Researcher: The target is a bacterial HPr family phosphocarrier protein: MALRRPGRRSWQRRVGDPALPRRAVAGRLSRPLEEGAILLERDLQVVNAKGLHLRAASELVKLTSALDCKVTLSNGIIEVDGKSILGVAALGAARGSSVRVRCEGEREAAALAEIAALFARGFYEDAP

The starting nanobody is: QVQLQESGGGLVQAGGSLRLSCAASGNIISGNVPGWYRQAPGKERELVAGIGARGTTFYADSVKGRFTISRDNAKNTVYLQMNSLKPEDTAVYYCAVYLLRRFGYGKTYEYWGQGTQVTVSS

Predicted complex (target, then binder):
């Protein structure tokens, strides 16, 4: 009765990729860079008029600080900690630009969905 | 080990001015994102000013027009000029520097000073 957790340590070699030795062609696309952590990424649009300025950054960090997963934002040039107001404000994402949001850890899908909803609402800025 | 040291806080009458300084022990101001946070008693910490990656300054609405952030890269120092001070500006002010580098190395990407008290009397 061996304890078996194949999902965590079951990276299997896969044959067929000539860029690696034939014996080590495991699912390269499925191999996480971390210790098996799940990564979800989405590109989210900035829709509010002022973009990710300081108040919008504050709203985002209010949400992300309550999340248990690691949150990373990118504008394609720099990456910032999504839980740092200074970092998020420094990202400088304007209206109409795209922000890549990456969530890592437990409940990453729910976390990303909440962040996406906040982006879609324009950080509550353009509502009356 | 980089350290940030704030100075220039103190007691000032409403309408007065103060200039805060933040000296870094290492060369971390140039090319990174310095900023000033504040925290009043019983309130959450808030970011009041910063200098973005491309050199653009940004401010909280409550201080815009009254506070000016600047830096001197040669001296590894960040400043906050605070004019037209009001009693609601009373807080501990913290310098911070967010490092623009790869995230996830197990280190914090943001360095903090220990804070300096600013008290504005009516």
């Amino acid at each position: 009765m061996a304890l078996r957790r194949p999902g965590r340590r079951s990276w299997q070699r896969r044959v067929g990729d000539p860029a690696l030795p034939r014996r080590a062609v495991a699912g390269r696309l499925s191999r996480p860079l971390e210790e098996g952590a799940i990564l979800l990424e989405r590109d989210l649009q900035v829709v509010n008029a002022k973009g990710l300025h300081l108040r919008a950054a504050s709203e985002l960090v209010k949400l992300t600080s309550a999340l248990d997963c690691k949150v990373t934002l990118s504008n394609g040039i720099i990456e910032v900690d999504g839980k740092s107001i200074l970092g998020v404000a420094a990202l400088g994402a304007a209206r109409g630009s795209s922000v890549r949001v990456r969530c890592e850890g437990e409940r990453e899908a729910a976390a990303l969905a909440e962040i996406a909803a906040l982006f879609a609402r324009g950080f509550y800025e353009d509502a009356p | 080990q980089v350290q940030l040291q704030e100075s220039g806080g103190g007691l000032v009458q409403a309408g007065g001015s103060l200039r805060l300084s933040c000296a870094a022990s290492g060369n971390i101001i140039s090319g990174n994102v310095p900023g000033w946070y504040r925290q009043a008693p019983g309130k959450e910490r808030e970011l009041v000013a910063g200098i973005g990656a491309r050199g653009t300054t940004f401010y909280a609405d409550s201080v815009k027009g009254r506070f000016t952030i600047s830096r001197d890269n040669a001296k590894n120092t960040v400043y906050l000029q605070m004019n037209s001070l009001k009693p609601e500006d009373t807080a501990v002010y913290y310098c911070a520097v967010y490092l623009l580098r790869r995230f996830g190395y197990g280190k914090t990407y943001e360095y903090w000073g220990q804070g300096t008290q600013v008290t504005v009397s009516s």

Modeller: All structures and binding changes here are computed predictions, unconfirmed by measurement.

Researcher: What does p.Gly35Asn/p.Tyr59Asp/p.Tyr98Pro/p.Phe103Arg do to the nanobody?

Modeller: Predicted affinity falls sharply, and no reliable pose emerges. In CDR3, Tyr98 normally lies against target Val80, Asp81, Ser84, Leu86 and Gly87, hydrogen-bonding to the Asp81 backbone. Proline lacks its aromatic ring and hydroxyl, a plausible cause, since the other replaced residues make little contact.

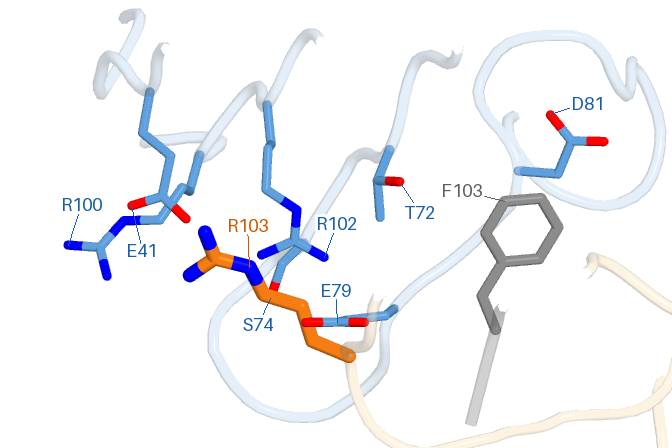
Binder p.Phe103Arg, old side chain gray and new orange, with target residues including Ser74, Glu79 and Arg100 in blue. The close-ups each come from a single predicted structure, whose polar contacts are dashed; the description keeps to bonds found in a majority of the models.

Researcher: And p.Gly35Val/p.Gly50Ala/p.Phe58Ile/p.Tyr98Phe?

Modeller: It comes out far behind in the prediction, without a dependable pose. Both binder glycines graze target Leu86, so added side chains may crowd it, while phenylalanine at 98 cannot supply tyrosine's hydroxyl.

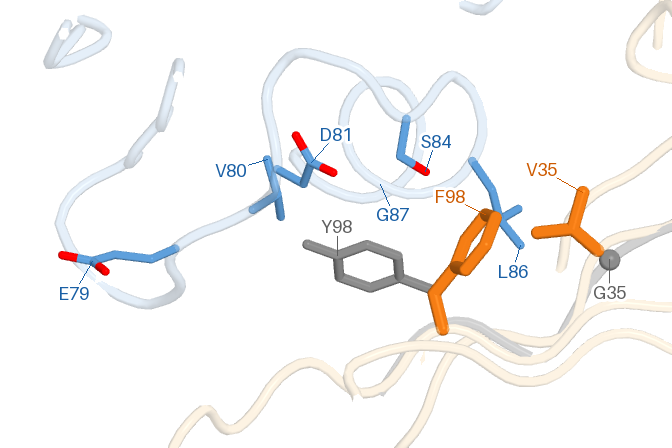
Binder p.Tyr98Phe/p.Gly35Val with target Asp81, Ser84 and Leu86.

Researcher: What about p.Gly35Ile/p.Tyr98Phe/p.Arg101Ser/p.Phe103Trp?

Modeller: This is predicted to impair binding severely. Its contacts are uncertain, but it again combines bulk at CDR1 position 35 with loss of the Tyr98 hydroxyl, and either could be responsible.

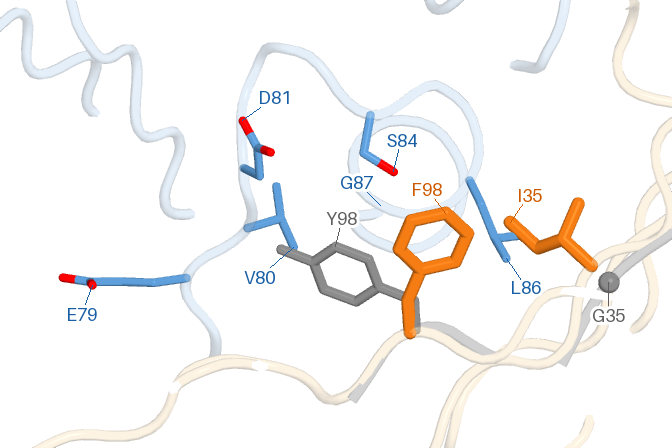
Binder p.Tyr98Phe/p.Gly35Ile with target Val80, Asp81 and Leu86.

Researcher: How does p.Ala53Val/p.Phe58Ala, in CDR2, fare?

Modeller: Predicted affinity falls. Phe58 covers Leu86, Ala89 and Ala90 on a target helix, whereas alanine, in a shifted pose, meets target Leu54 instead. Val53 finds no lasting contact. Uncovering that hydrophobic patch probably contributes.

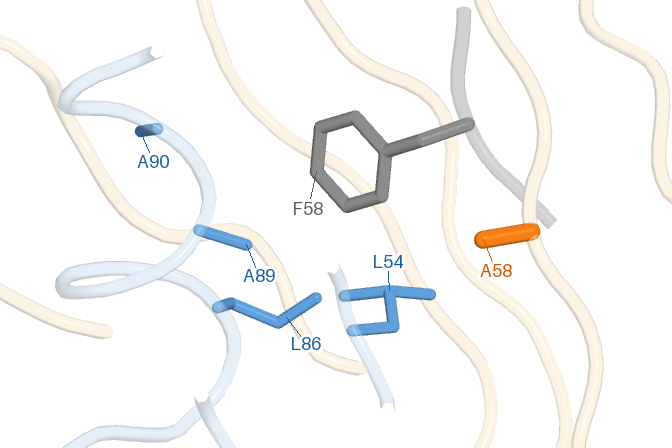
Binder p.Phe58Ala with target Leu54, Leu86, Ala89 and Ala90.

Researcher: And p.Phe58Asn/p.Tyr98Arg/p.Arg101Ile/p.Phe103Leu?

Modeller: That is predicted to destabilize the complex greatly, leaving no trustworthy pose. Two rings around target Leu86 become polar or charged side chains, probably poor partners for leucine.

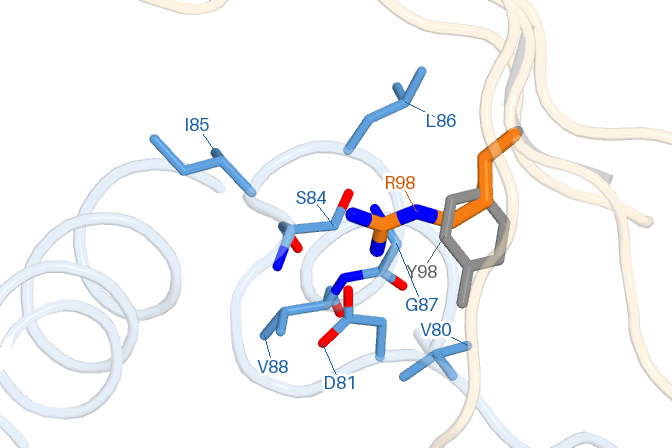
Binder p.Tyr98Arg with target Asp81, Ser84 and Leu86.

Researcher: What happens with p.Gly35Arg/p.Tyr98Asn/p.Phe103Tyr/p.Glu110His?

Modeller: Predicted affinity falls steeply, and the binder cannot be placed reliably. The variant removes the Tyr98 ring, replaces the glutamate that hydrogen-bonds to target Ser84, and may crowd target Leu86 with arginine. The starting design remains the current lead.

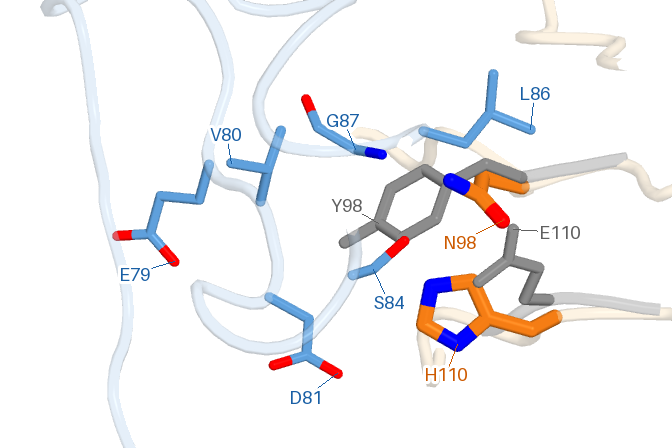
Binder p.Tyr98Asn/p.Glu110His with target Asp81, Ser84 and Leu86.

Researcher: What about p.Phe103Tyr/p.Lys107Pro?

Modeller: It is predicted to improve binding and becomes the current lead. Neither CDR3 position had a steady contact before. In a shifted pose, Tyr103 nestles against target Ser74, Gly76, Ile77 and Arg100, hydrogen-bonding to that arginine and pairing backbones with Ile77. Pro107 meets target Lys70. The hydroxyl may anchor the loop while proline stiffens it, but their contributions cannot be separated.

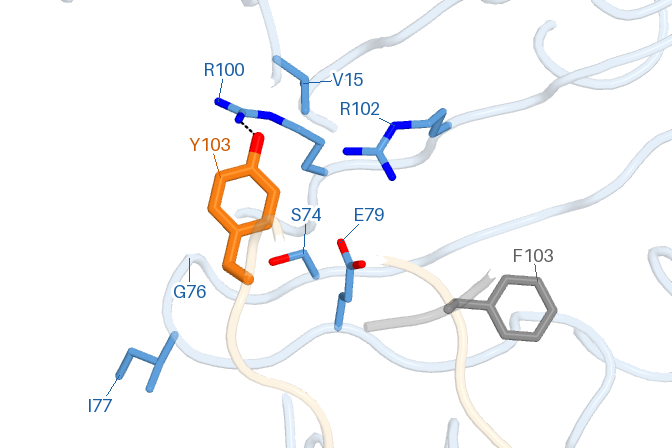
Binder p.Phe103Tyr with target Ser74, Gly76, Ile77 and Arg100.

Researcher: From there, p.Phe58Tyr/p.Tyr59Val/p.Tyr98Trp/p.Tyr103Thr?

Modeller: The prediction puts it far behind, with no credible pose. Tryptophan may be too large for the Tyr98 site, and threonine too short to reproduce Tyr103's contacts.

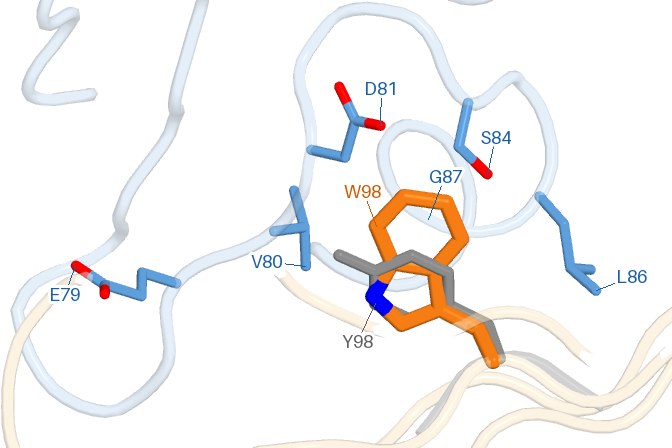
Binder p.Tyr98Trp with target Val80, Asp81 and Leu86.

Researcher: And p.Phe58Ile/p.Glu110Gln?

Modeller: The pair is predicted to diminish binding. Ile58 keeps target Ala89 but trades Leu86 for Leu54, and Gln110 loses the hydrogen bond to target Ser84. The pose moves, and framework Tyr37 loses its hydrogen bond to the target's Leu86 backbone.

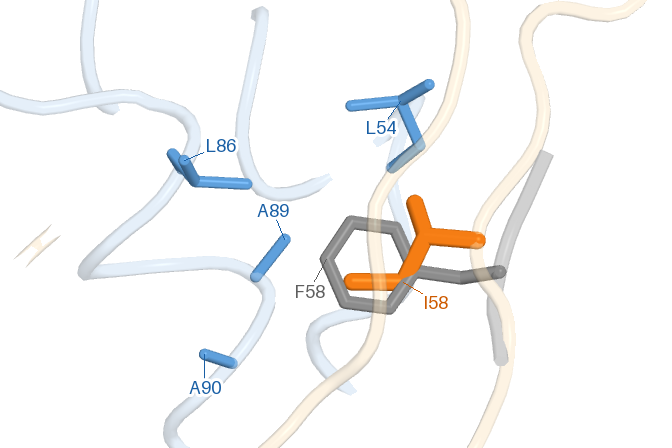
Binder p.Phe58Ile with target Leu54, Leu86 and Ala89.

Researcher: How about p.Ala53Leu/p.Ala96Ser/p.Tyr105Gly/p.Glu110Asn?

Modeller: Predicted affinity rises, so all four substitutions enter the current lead. Leu53 retains a backbone hydrogen bond with target Ala90 and reaches target Ile78 and Leu91. That hydrophobic packing may outweigh the losses as the pose shifts: the hydrogen bonds from binder positions 110 and 37, and framework Leu47's contact with target Leu54. Positions 96 and 105 still only skim the target.

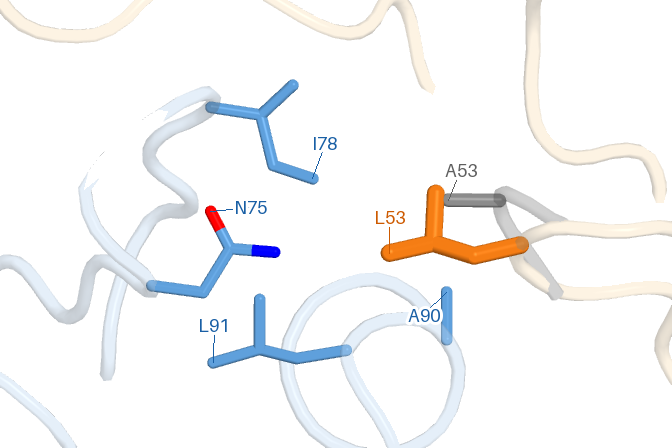
Binder p.Ala53Leu with target Ile78, Ala90 and Leu91.

Researcher: What does p.Leu53Phe/p.Ser96Asp/p.Arg102Gln/p.Gly105Ser do?

Modeller: It is predicted to destabilize the complex severely, and its pose is unresolved. A rigid ring may not fit where Leu53 does, and Asp96 could put a charge beside target Leu86.

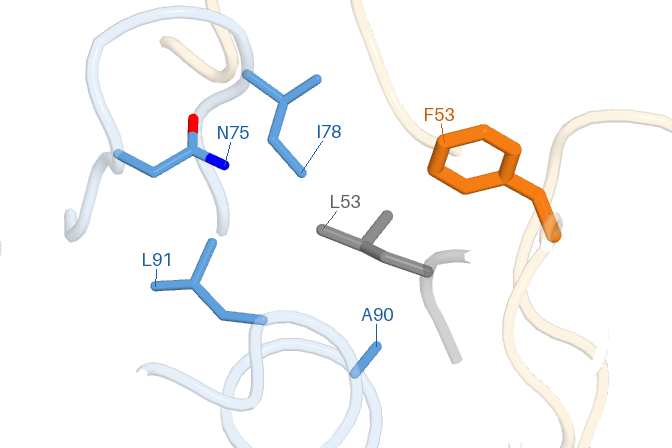
Binder p.Leu53Phe with target Ile78, Ala90 and Leu91.

Researcher: And p.Arg101Lys/p.Tyr103Asp?

Modeller: This comes out behind in the prediction. Lys101 preserves a backbone hydrogen bond with target Glu79. Asp103 keeps the pairing with target Ile77 and hydrogen-bonds to Ser74, but loses target Arg100 and sits near Glu79, where like charges probably repel. Framework Asp61 also loses its salt bridge to target Arg55, and new packing by binder Leu47 and Leu100 apparently cannot compensate.

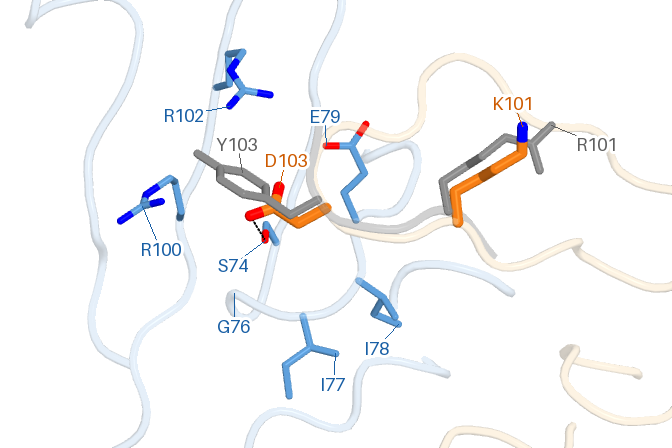
Binder p.Tyr103Asp/p.Arg101Lys with target Ser74, Ile77, Glu79 and Arg100.

Researcher: What about p.Gly35Pro/p.Tyr98Arg/p.Tyr103Leu/p.Asn110Asp?

Modeller: Predicted affinity falls a long way, with no reliable placement. Removing both of these interface tyrosines is a likely cause, though proline at 35 could also distort the nanobody's strand.

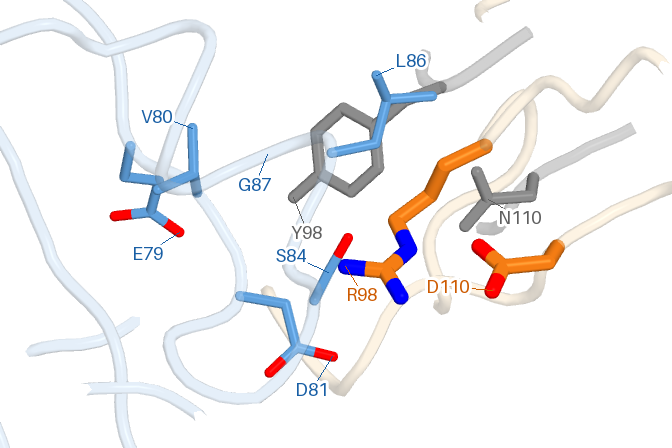
Binder p.Tyr98Arg/p.Asn110Asp with target Asp81, Ser84 and Leu86.

Researcher: And p.Phe58Val/p.Arg101Thr/p.Gly106Ser/p.Pro107Leu?

Modeller: Together they are predicted to diminish binding greatly. The new contacts are uncertain, but valine probably cannot span target Leu54, Leu86, Ala89 and Ala90 as Phe58 now does. Replacing glycine and proline may also reshape CDR3, although Pro107 no longer has a steady target contact.

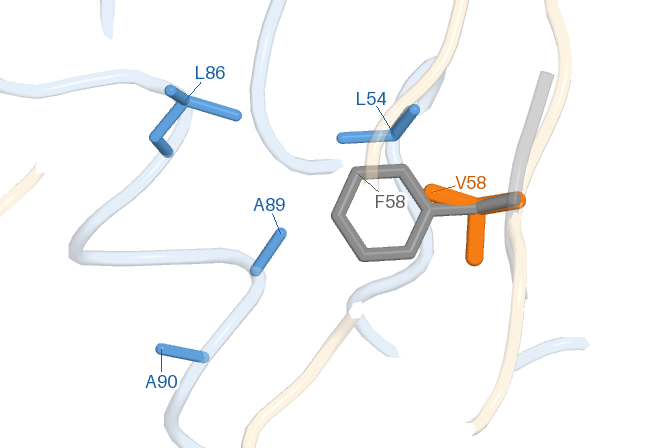
Binder p.Phe58Val with target Leu54, Leu86, Ala89 and Ala90.

Researcher: How does p.Gly52Tyr/p.Leu53Tyr/p.Tyr98Phe/p.Tyr103Lys fare?

Modeller: It lands far behind in the prediction and lacks a convincing pose. Two new CDR2 rings may crowd target Ala90, Phe98 lacks the hydroxyl, and Lys103 could repel target Arg100.

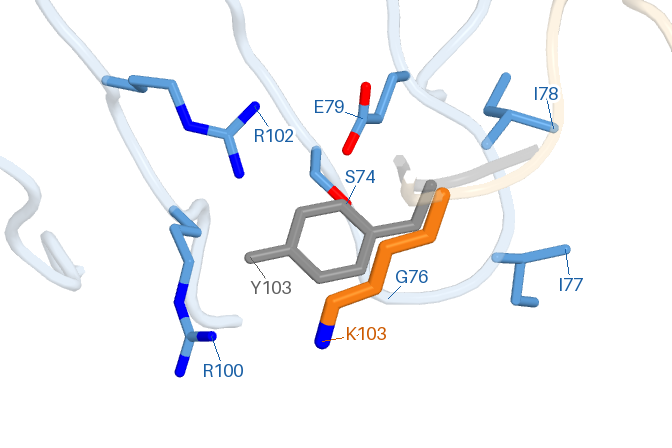
Binder p.Tyr103Lys with target Ile77, Glu79 and Arg100.

Researcher: What about p.Gly50Ala/p.Gly104Leu?

Modeller: This variant is predicted to impair binding heavily, with no dependable pose. Gly104 hydrogen-bonds through its backbone to target Glu79, perhaps in a conformation leucine cannot easily adopt. Alternatively, even a methyl group at 50 may crowd target Leu86.

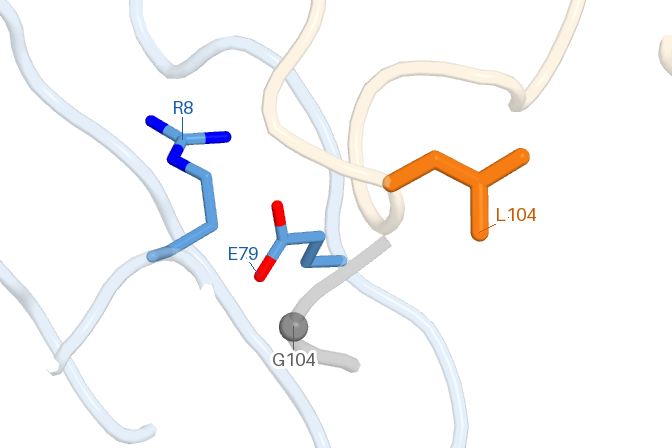
Binder p.Gly104Leu with target Arg8 and Glu79.

Researcher: And p.Arg101His/p.Asn110Trp?

Modeller: Predicted affinity falls sharply. Asn110 only brushes target Ser84 and Leu86, where tryptophan may lack room, and histidine might disturb position 101's backbone bond with target Glu79. Without a reliable pose, the cause stays open.

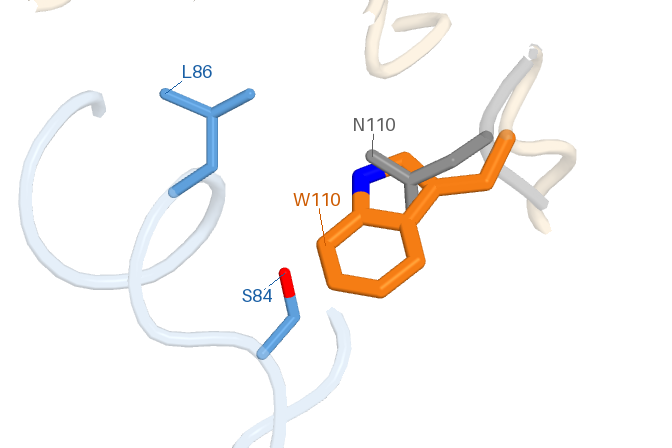
Binder p.Asn110Trp with target Ser84 and Leu86.

Researcher: What happens with p.Val33Ala/p.Leu53Pro/p.Tyr103Phe/p.Pro107Ser?

Modeller: It is predicted to destabilize the complex. In CDR1, Ala33 scarcely reaches target Leu86 and Ala90, which valine covered. Pro53 still touches target Ala90 but loses that backbone bond and the packing against Ile78 and Leu91. Phe103 keeps the pairing with target Ile77 and rests against Arg28, Ser74 and Glu79, but loses target Arg100. Ser107 makes no steady contact. The losses seemingly outweigh binder Leu100's regained contact with target Ile78.

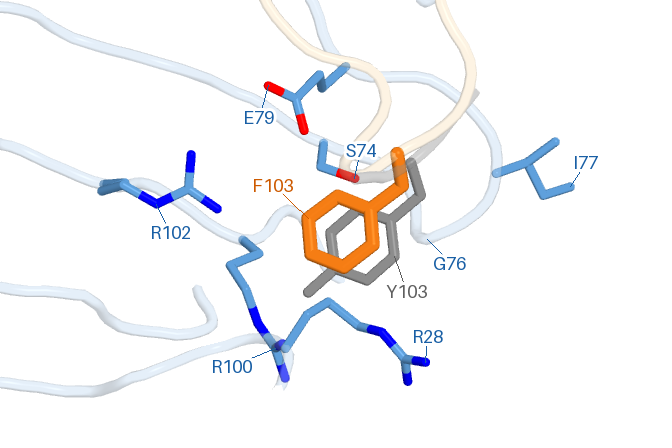
Binder p.Tyr103Phe with target Arg28, Ser74, Ile77, Glu79 and Arg100.

Researcher: Which design is best overall?

Modeller: The one carrying p.Ala53Leu/p.Ala96Ser/p.Phe103Tyr/p.Tyr105Gly/p.Lys107Pro/p.Glu110Asn comes out far ahead of the start in the prediction, with a confidently modelled interface.

Its sequence is: QVQLQESGGGLVQAGGSLRLSCAASGNIISGNVPGWYRQAPGKERELVAGIGLRGTTFYADSVKGRFTISRDNAKNTVYLQMNSLKPEDTAVYYCSVYLLRRYGGGPTYNYWGQGTQVTVSS

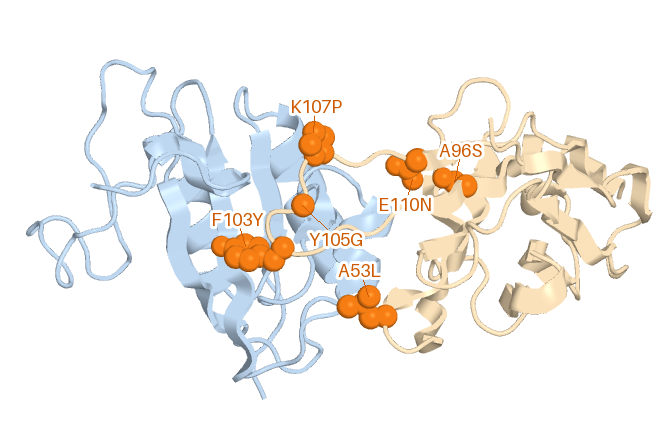
The whole final complex, target pale blue and binder pale orange, with side chains that differ from the start as orange spheres.

Researcher: What does this target want from a binder?

Modeller: The predictions favor hydrophobic cover around target Leu86, supplied by binder Val33, Tyr37, Leu47, Phe58 and Tyr98, with Leu53 extending it to target Ile78 and Leu91. They favor tyrosines that both pack and hydrogen-bond: Tyr98 to the target's Asp81 backbone, and Tyr103 to target Arg100. Binder positions 101, 103 and 104 hold target Ile77 and Glu79 through their backbones, so loop shape probably matters, while binder Asp61 pairs with target Arg55.

They disfavor replacing Phe58, Tyr98 or Tyr103, enlarging the binder's glycines at 35, 50, 52 and 104, and placing an acid near target Glu79. These substitutions always come with others, so each preference is an inference.